# Changing a minibinder against a bacterial peptidase A2 domain

Our target is a bacterial peptidase A2 domain-containing protein: MKTYAEQSPYWDTTISPAKSQGEILELLTDFGADATMIGQGESHGQFAWMVRFGWLGRSYRFVFTPLQLQSPGKLYTISGKRLSAEDRARQQMGRIALNFVKAILTAAQMDPDALFGFLELPGARPGSAVPATAAELDVSVLISASSDLFILPAPHGEDSSN

Our starting design is a 70-residue minibinder: MFFLLEVENGETELILAKDIDRAVDIISRFFARDGIDWELLSATDDTRRLRAWRRGDRENYFNMVLRVQN

Predicted structure:
Amino acid sequence: MKTYAEQSPYWDTTISPAKSQGEILELLTDFGADATMIGQGESHGQFAWMVRFGWLGRSYRFVFTPLQLQSPGKLYTISGKRLSAEDRARQQMGRIALNFVKAILTAAQMDPDALFGFLELPGARPGSAVPATAAELDVSVLISASSDLFILPAPHGEDSSN
Amino acid sequence: MFFLLEVENGETELILAKDIDRAVDIISRFFARDGIDWELLSATDDTRRLRAWRRGDRENYFNMVLRVQN
């Protein structure tokens, strides 16, 4: 069922989100991506990353959000540093994301269709700042939740696929 | 090299590229997919200042700065 950040892998990490982003970008580049970018922002108060990359003429996107906290707002001291529960969950999210990228890129070497669900599709979506992914075609609720995250307000309801 | 794009609304984008001109090219590719037009406002050896807006809505632009990330 639902698993809290405090009971999940990497909760005790001290590796910064920025270091994890750098490692992810290097993995994508080593895989053969010709364009890589990690966006960081908030949607409905939720911290999120959007990892985008170009590969073999296509564009792909992963979205990561921190795991739910059992004790939000709790303060910790780890290795001499003061961290909130939210800071820890963001560091943890970075390690989870890195390990996800390692695994999915390895799977894509075995089967290129492993990335299909993350393929960005052509055309704007109503109410979204970014295009849909292939996985989002059948789940409009999830598409709405992921699309409010980045840079500009959602585009007006254009269909640019034509 | 890493480059950080800071949008005036607080959002950031981290980019890995061989130089700042390639980083701008990568940004431009993703802007095109998102239906965002942009223009260069100024450039130094380690900085690019950009202005961007949704296609057709130039009056609601936002500013951003691309820098080499240390």

The site combines a target helix, running through Q21, L25 and E26, with strands carrying A35 to Q40 and R52 to S59. The binder's second strand pairs with the target's backbone at I38 and Q40, while its first helix lies across target A35, M37 and R52.

Every structure here is a computed model, and every binding outcome is a prediction drawn from those models. Each trial alters the incumbent, the best design so far, and only an improvement replaces it. Changes always refer to binder residues.

## Trial 1: R29Y

Does R29Y lose or gain affinity relative to the starting design? It is predicted to gain. On the binder's helix, R29 forms a salt bridge with target D34, whereas tyrosine rests against target A35. Binder R33 also loses a hydrogen bond to the backbone of target E120, along with an unfavorable approach to the like-charged target R52. An aromatic ring may suit this small nonpolar patch better than a flexible charge. R29Y is carried forward.

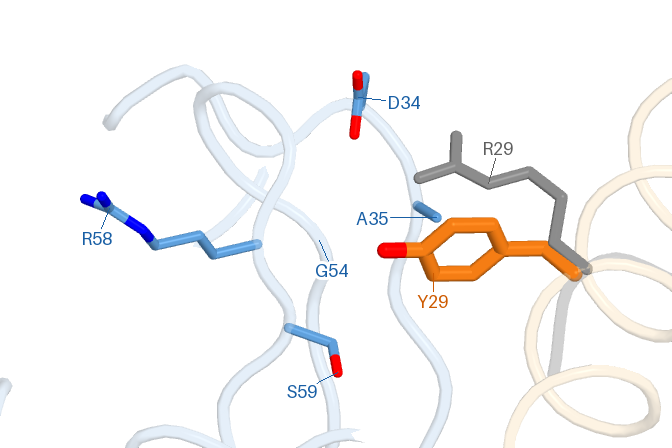
R29Y beside target D34, A35, G54 and S59, with the old side chain gray, the new one orange and target residues blue. Each close-up shows one of several predicted models, with close polar atoms joined by dashes; the text follows the consensus of the predictions, so the two can differ.

## Trial 2: E13A

What is the predicted effect of E13A on binding? Strongly negative. In the binder's second strand, E13 lies against target M37 and hydrogen-bonds to the backbone of target G39. With alanine, the model cannot place the binder reliably. Losing that bond may matter in this design, but we have no trustworthy structure to check. The incumbent stays.

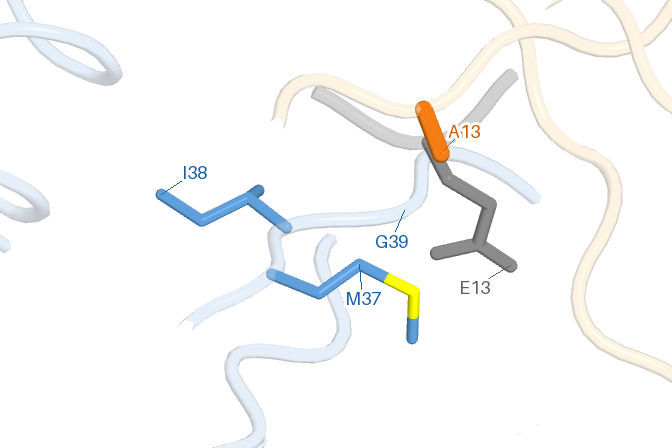
E13A with target M37, I38 and G39.

## Trial 3: Y61P

How would you rate Y61P: helps, hurts, or neutral? Neutral, in the prediction. Position 61 sits in a binder loop, and neither residue keeps a contact with the target. Proline restricts the backbone, which this loop apparently tolerates. The change is not kept.

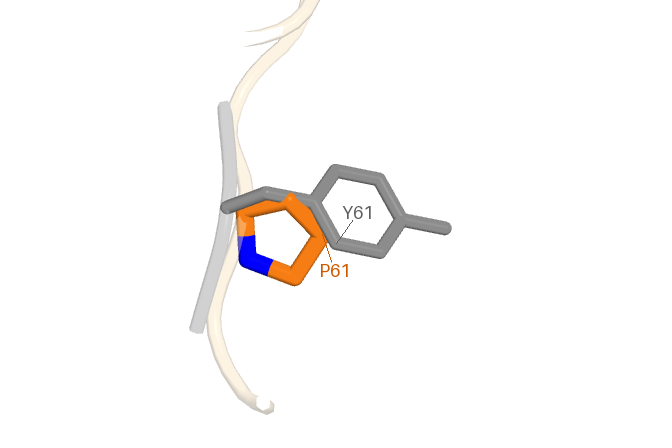
Y61P, with no target residue close enough to be drawn.

## Trial 4: I26T and F62Q

Do I26T and F62Q together lose or gain affinity against the incumbent? They are predicted to lose a great deal. I26, on the binder's helix, touches target A35. F62, in the fifth strand, meets target L152 in the starting design but has no lasting contact in the incumbent. Both changes make a hydrophobic position polar, and no dependable binding arrangement emerges. We cannot assign blame to either, and both are dropped.

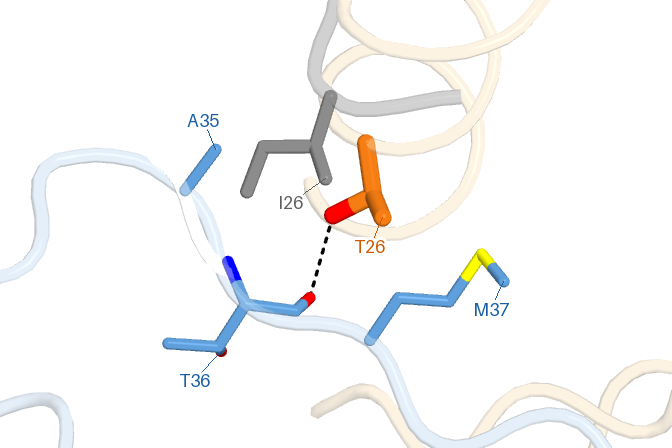
I26T with target A35, T36 and M37.

## Trial 5: V7I and I26T

What is the expected effect of V7I with I26T? Positive. Position 7, in the first strand, makes no consistent target contact before or after, and the smaller T26 only grazes target A35 and T36. Binder E13 and R22 lose their hydrogen bonds to the target backbone, and I15 leaves target M37.

These contacts do not explain the gain. Since threonine is acceptable here, the previous loss may have involved F62Q, although V7I could be compensating. Both V7I and I26T are carried forward.

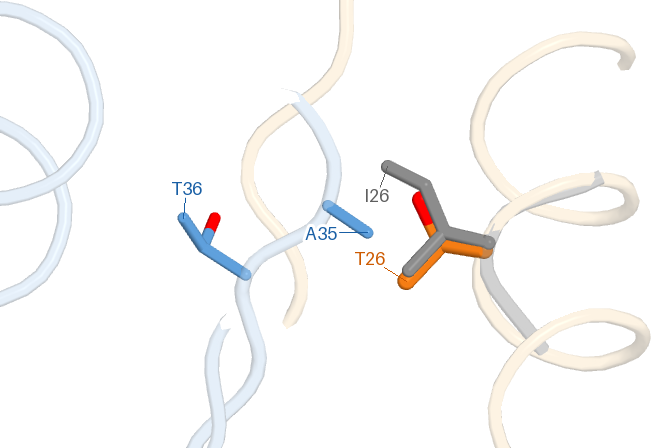
I26T with target A35 and T36, the old binder laid onto the new pose.

## Trial 6: E8D

Does E8D help, hurt, or make no difference? It makes about no predicted difference. The change shortens a loop side chain while preserving its negative charge, and neither version engages the target. We keep E8.

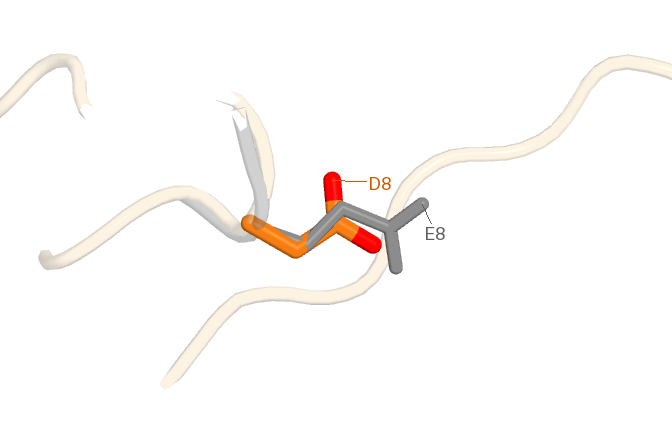
E8D, with no target residue near enough to appear.

## Trial 7: F3A and E13A

Can you tell whether F3A with E13A loses or gains affinity? The pair gains, according to the model. Position 3, in the first strand, has no regular target contact either way. A13 keeps the contact with target M37 but gives up the one with G39, and binder I15 returns to M37.

Recall that E13A alone fared very badly in trial 2. This incumbent has already lost the hydrogen bond to G39, so the glutamate may now be expendable, or F3A may supply the benefit. The same change can fare differently in different company. Both changes are carried forward.

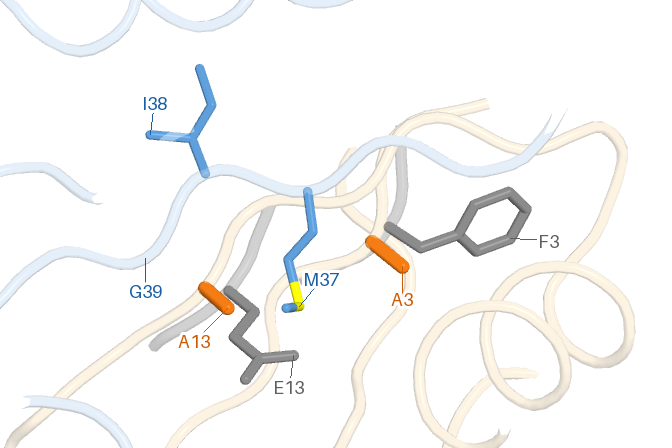
E13A and F3A, with target M37, I38 and G39.

## Trial 8: D34E and F62P

What do D34E and F62P do to predicted binding? Their effect is negative. Binder D34, on the helix, forms a salt bridge with target R52, and the longer glutamate preserves it. Neither residue at 62 holds on to the target. Proline lacks the backbone NH used in strand pairing and might disturb the binder's sheet, or glutamate might fit less well. The contacts cannot decide this, and neither change is kept.

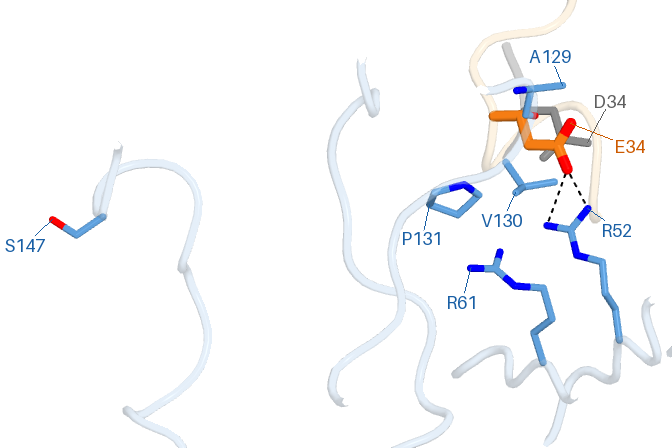
D34E with target R52, R61, A129 and V130.

## Trial 9: E8K and Y29F

Where would you put E8K with Y29F: helpful, harmful, or neutral? The prediction is neutral. The charge reversal at loop position 8 creates no target contact. Y29 by now lies against target A35, G54 and S59, and phenylalanine does the same, suggesting that the ring matters more than the hydroxyl. Binder I7 also reaches target F150, without evident benefit. The incumbent stays.

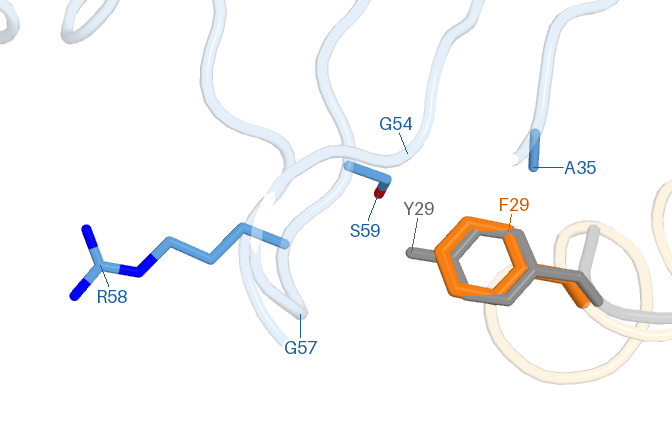
Y29F with target A35, G54 and S59.

## Trial 10: I15M

Is affinity lost or gained with I15M? Neither, by prediction. In the second strand, methionine meets target M37 just as isoleucine does, although binder T26 slips away from target A35. Either hydrophobic shape seems to serve here. We keep I15.

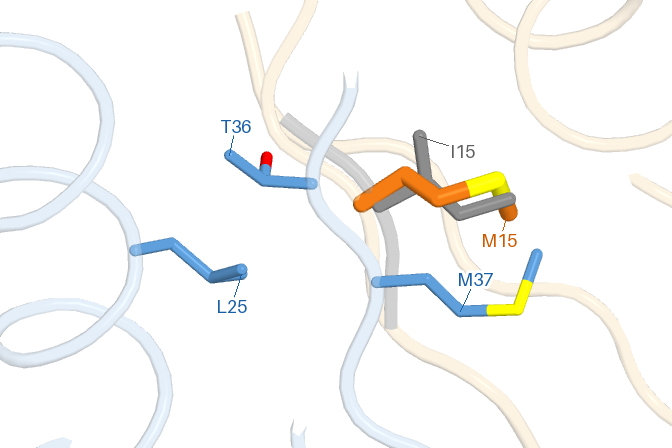
I15M with target L25, T36 and M37.

## Trial 11: L14W

What verdict describes the modelled effect of L14W? Negative. L14, also in the second strand, nestles against Q21 and L25 of the target helix while its backbone pairs with target I38. Tryptophan retains the backbone bond and adds a hydrogen bond to Q21, but loses the snug side-chain contacts. The large, rigid ring probably fits this space less well than leucine, which stays.

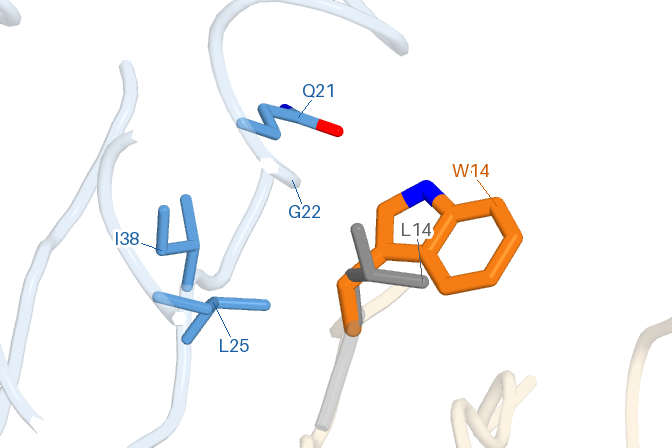
L14W with target Q21, G22, L25 and I38.

## Trial 12: L16V and Y29N

How do L16V and Y29N rate together? They are predicted to hurt badly. Strand residue L16 lies on target L25 and E26, with a backbone hydrogen bond to target T36. Valine touches L25 and T36 but loses both E26 and that bond. N29 only brushes target A35, leaving G54 and S59.

Binder F2 and A13 also lose contact with target E26 and M37, respectively, while new contacts form at target S128 and V130. Shrinking both side chains plausibly loosens the central interface, though we cannot separate their shares. Both are dropped.

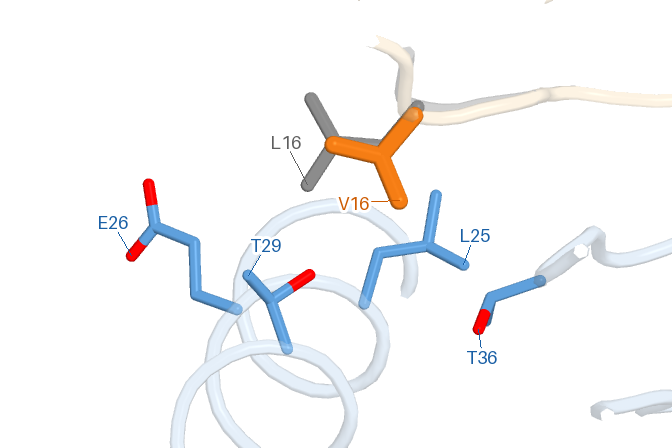
L16V with target L25, E26, T29 and T36.

## Trial 13: D34K

Would you expect D34K to lose or gain affinity? The model predicts a large loss. The salt bridge to target R52 disappears, and lysine instead hydrogen-bonds to the backbone of target F150. Binder E11 picks up target I151, while T26 leaves target A35. The likely cause is replacing the arginine's negative partner with another positive charge. We keep D34.

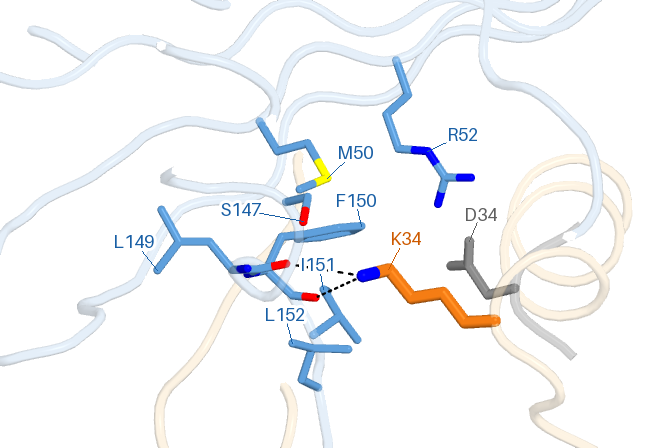
D34K with target R52, F150 and I151.

## Trial 14: Y29A and F30V

What is the computed effect of Y29A with F30V? Strongly negative. F30, on the helix, spans target A35, M37, R52 and F53, whereas valine reaches only M37. A29 scarcely meets target A35. The binder settles in a different position, with its E11 against target I151. These neighboring rings probably seat the helix on the target's strands, but removing both cannot tell us which matters more. The incumbent stays.

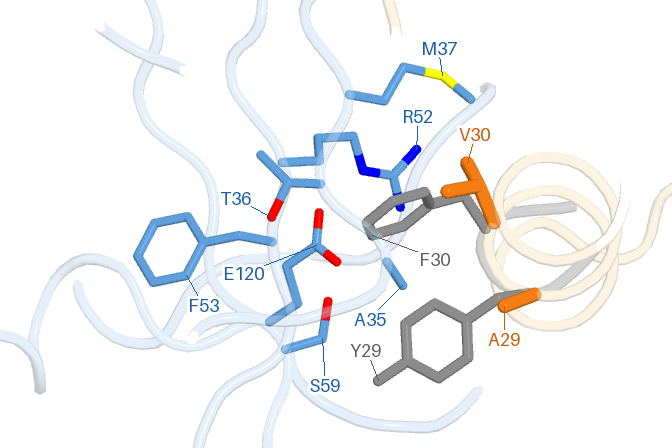
F30V and Y29A with target A35, M37, R52, F53 and S59.

## Trial 15: R33A and D34N

Is R33A with D34N a help, a hindrance, or neutral? A predicted hindrance. R33, on the helix, only skims target R52 and S59, and alanine makes no lasting contact. N34 trades the salt bridge with target R52 for a hydrogen bond, and also touches target A129 and V130, bonding to the A129 backbone. Binder Y29 loses target S59. Alongside D34K, this suggests that the negative charge matters, though R33A may contribute. Neither change is kept.

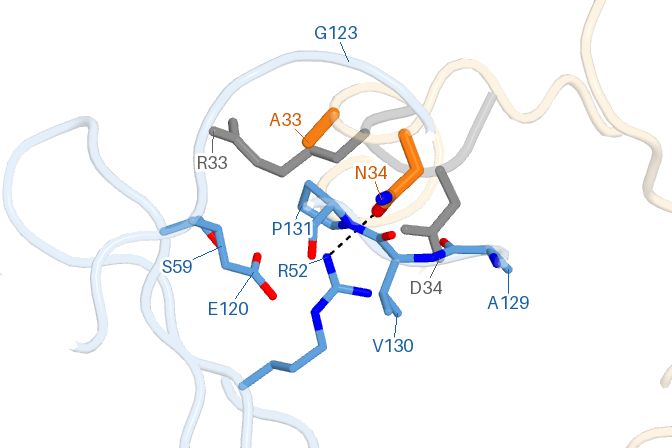
D34N and R33A with target R52, S59, A129 and V130.

## Trial 16: T26L and F30M

Do we lose or gain affinity with T26L and F30M? We lose heavily, in the prediction. In the incumbent, T26 touches target A35 and F30 covers the patch around target M37 and F53. The variant has no credible modelled placement. Methionine may be a poor substitute for a flat ring, or leucine may crowd the helix against the target, but these remain guesses. Both are dropped.

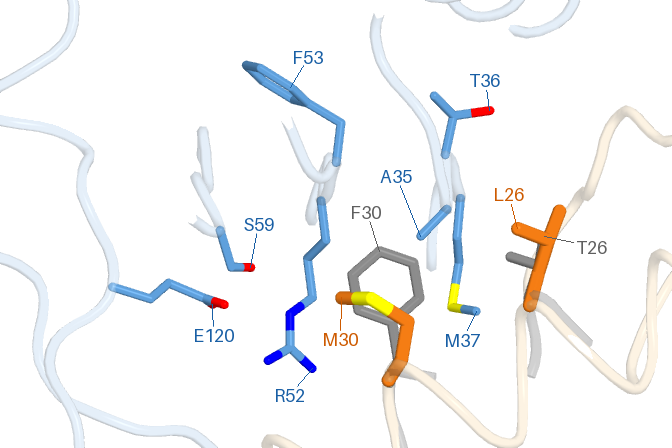
F30M and T26L with target A35, T36, M37, R52 and F53.

## Trial 17: Y29D and F62W

How are Y29D and F62W expected to affect binding? Negatively. D29 hardly reaches target A35 and gives up G54 and S59. Unlike F62, W62 lies along the target from L152 to P155, hydrogen-bonding to the backbone of P153 and A154, and the binder moves. These new contacts may fail to repay the loss of the ring at 29, or may themselves pull the binder out of place. The incumbent stays.

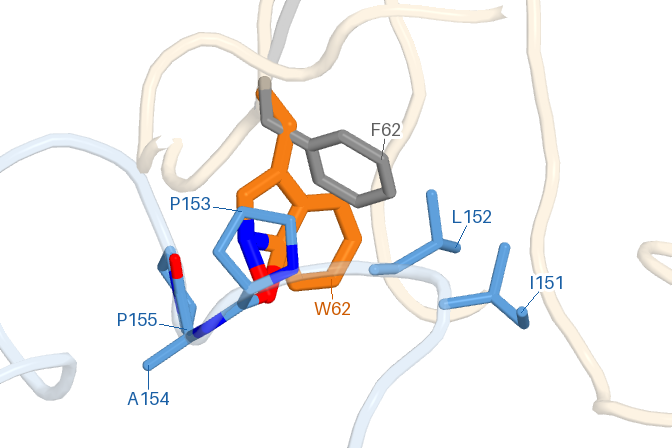
F62W with target L152, P153, A154 and P155.

## Trial 18: T12H and F62W

What rating would you give T12H with F62W? The pair is predicted to hurt. In the second strand, H12 preserves the backbone hydrogen bond with target Q40 and adds side-chain contact there. W62 lies against target L152, P153 and P155, and binder N60 also reaches P155. The extra contacts do not explain a loss. Both F62W variants fare worse, which casts suspicion on tryptophan without isolating it. Neither change is kept.

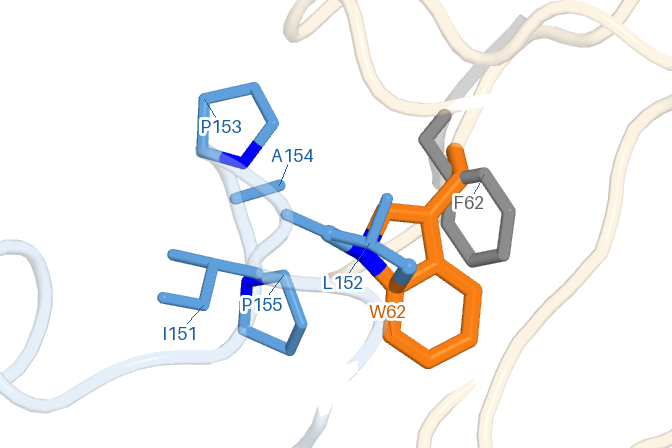
F62W with target I151, L152, P153 and P155.

## Trial 19: E59R

Does E59R bring a loss or a gain in affinity? Neither is predicted. This binder loop position has no persistent target contact with either charge. Binder E11 picks up target I151, to no apparent advantage. We keep E59.

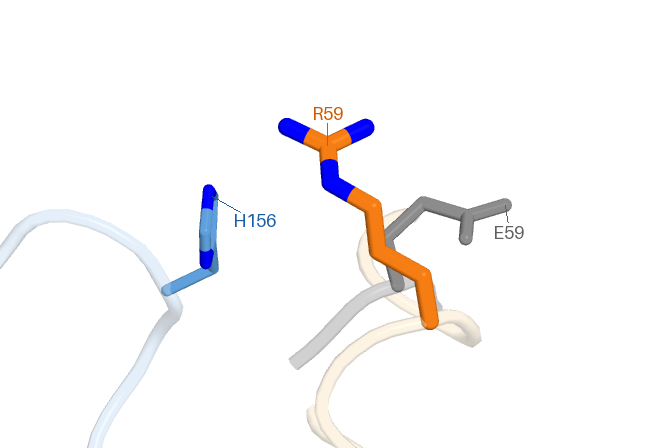
E59R with target H156.

## What this target wants from a binder

The best design is the one from trial 7, carrying F3A, V7I, E13A, I26T and R29Y. Its modelled interface is confident, and it is predicted to bind far better than the start.

Here is its sequence: MFALLEIENGETALILAKDIDRAVDTISYFFARDGIDWELLSATDDTRRLRAWRRGDRENYFNMVLRVQN

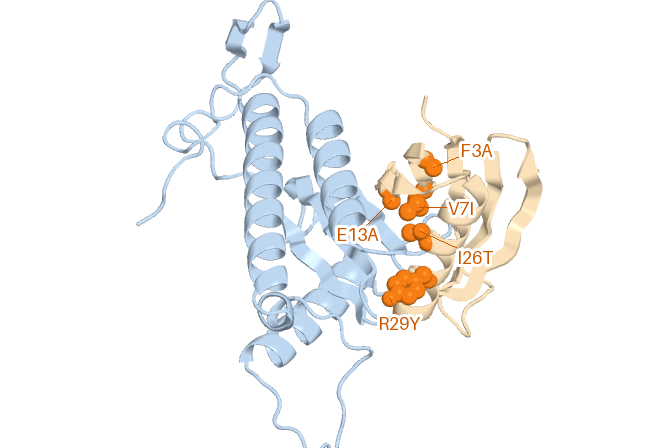
The whole final complex, with the target pale blue, the binder pale orange and the side chains that differ from the start as orange spheres.

The predictions favor a binder strand that pairs with the target's backbone, through T12 to target Q40, L14 to I38 and L16 to T36. Leucines at binder 14 and 16, together with the untested F2, cover the target helix around L25. Isoleucine or methionine at 15 suits target M37. Alanine at 13 and threonine at 26 are favored only in the combinations that carried them forward.

On the binder's helix, the predictions favor an aromatic ring at 29 over target A35, G54 and S59, phenylalanine at 30 over target M37 and F53, and aspartate at 34 facing target R52. Binder loop positions 8, 59 and 61 appear tolerant but offer no predicted gain.

The clearest things to avoid are tryptophan at 14 and a positive charge at 34. Paired changes also argue against shrinking L16, removing either helix ring, neutralizing D34 or replacing F62. Added contacts around target L152 to P155 bring no predicted improvement in the variants that make them.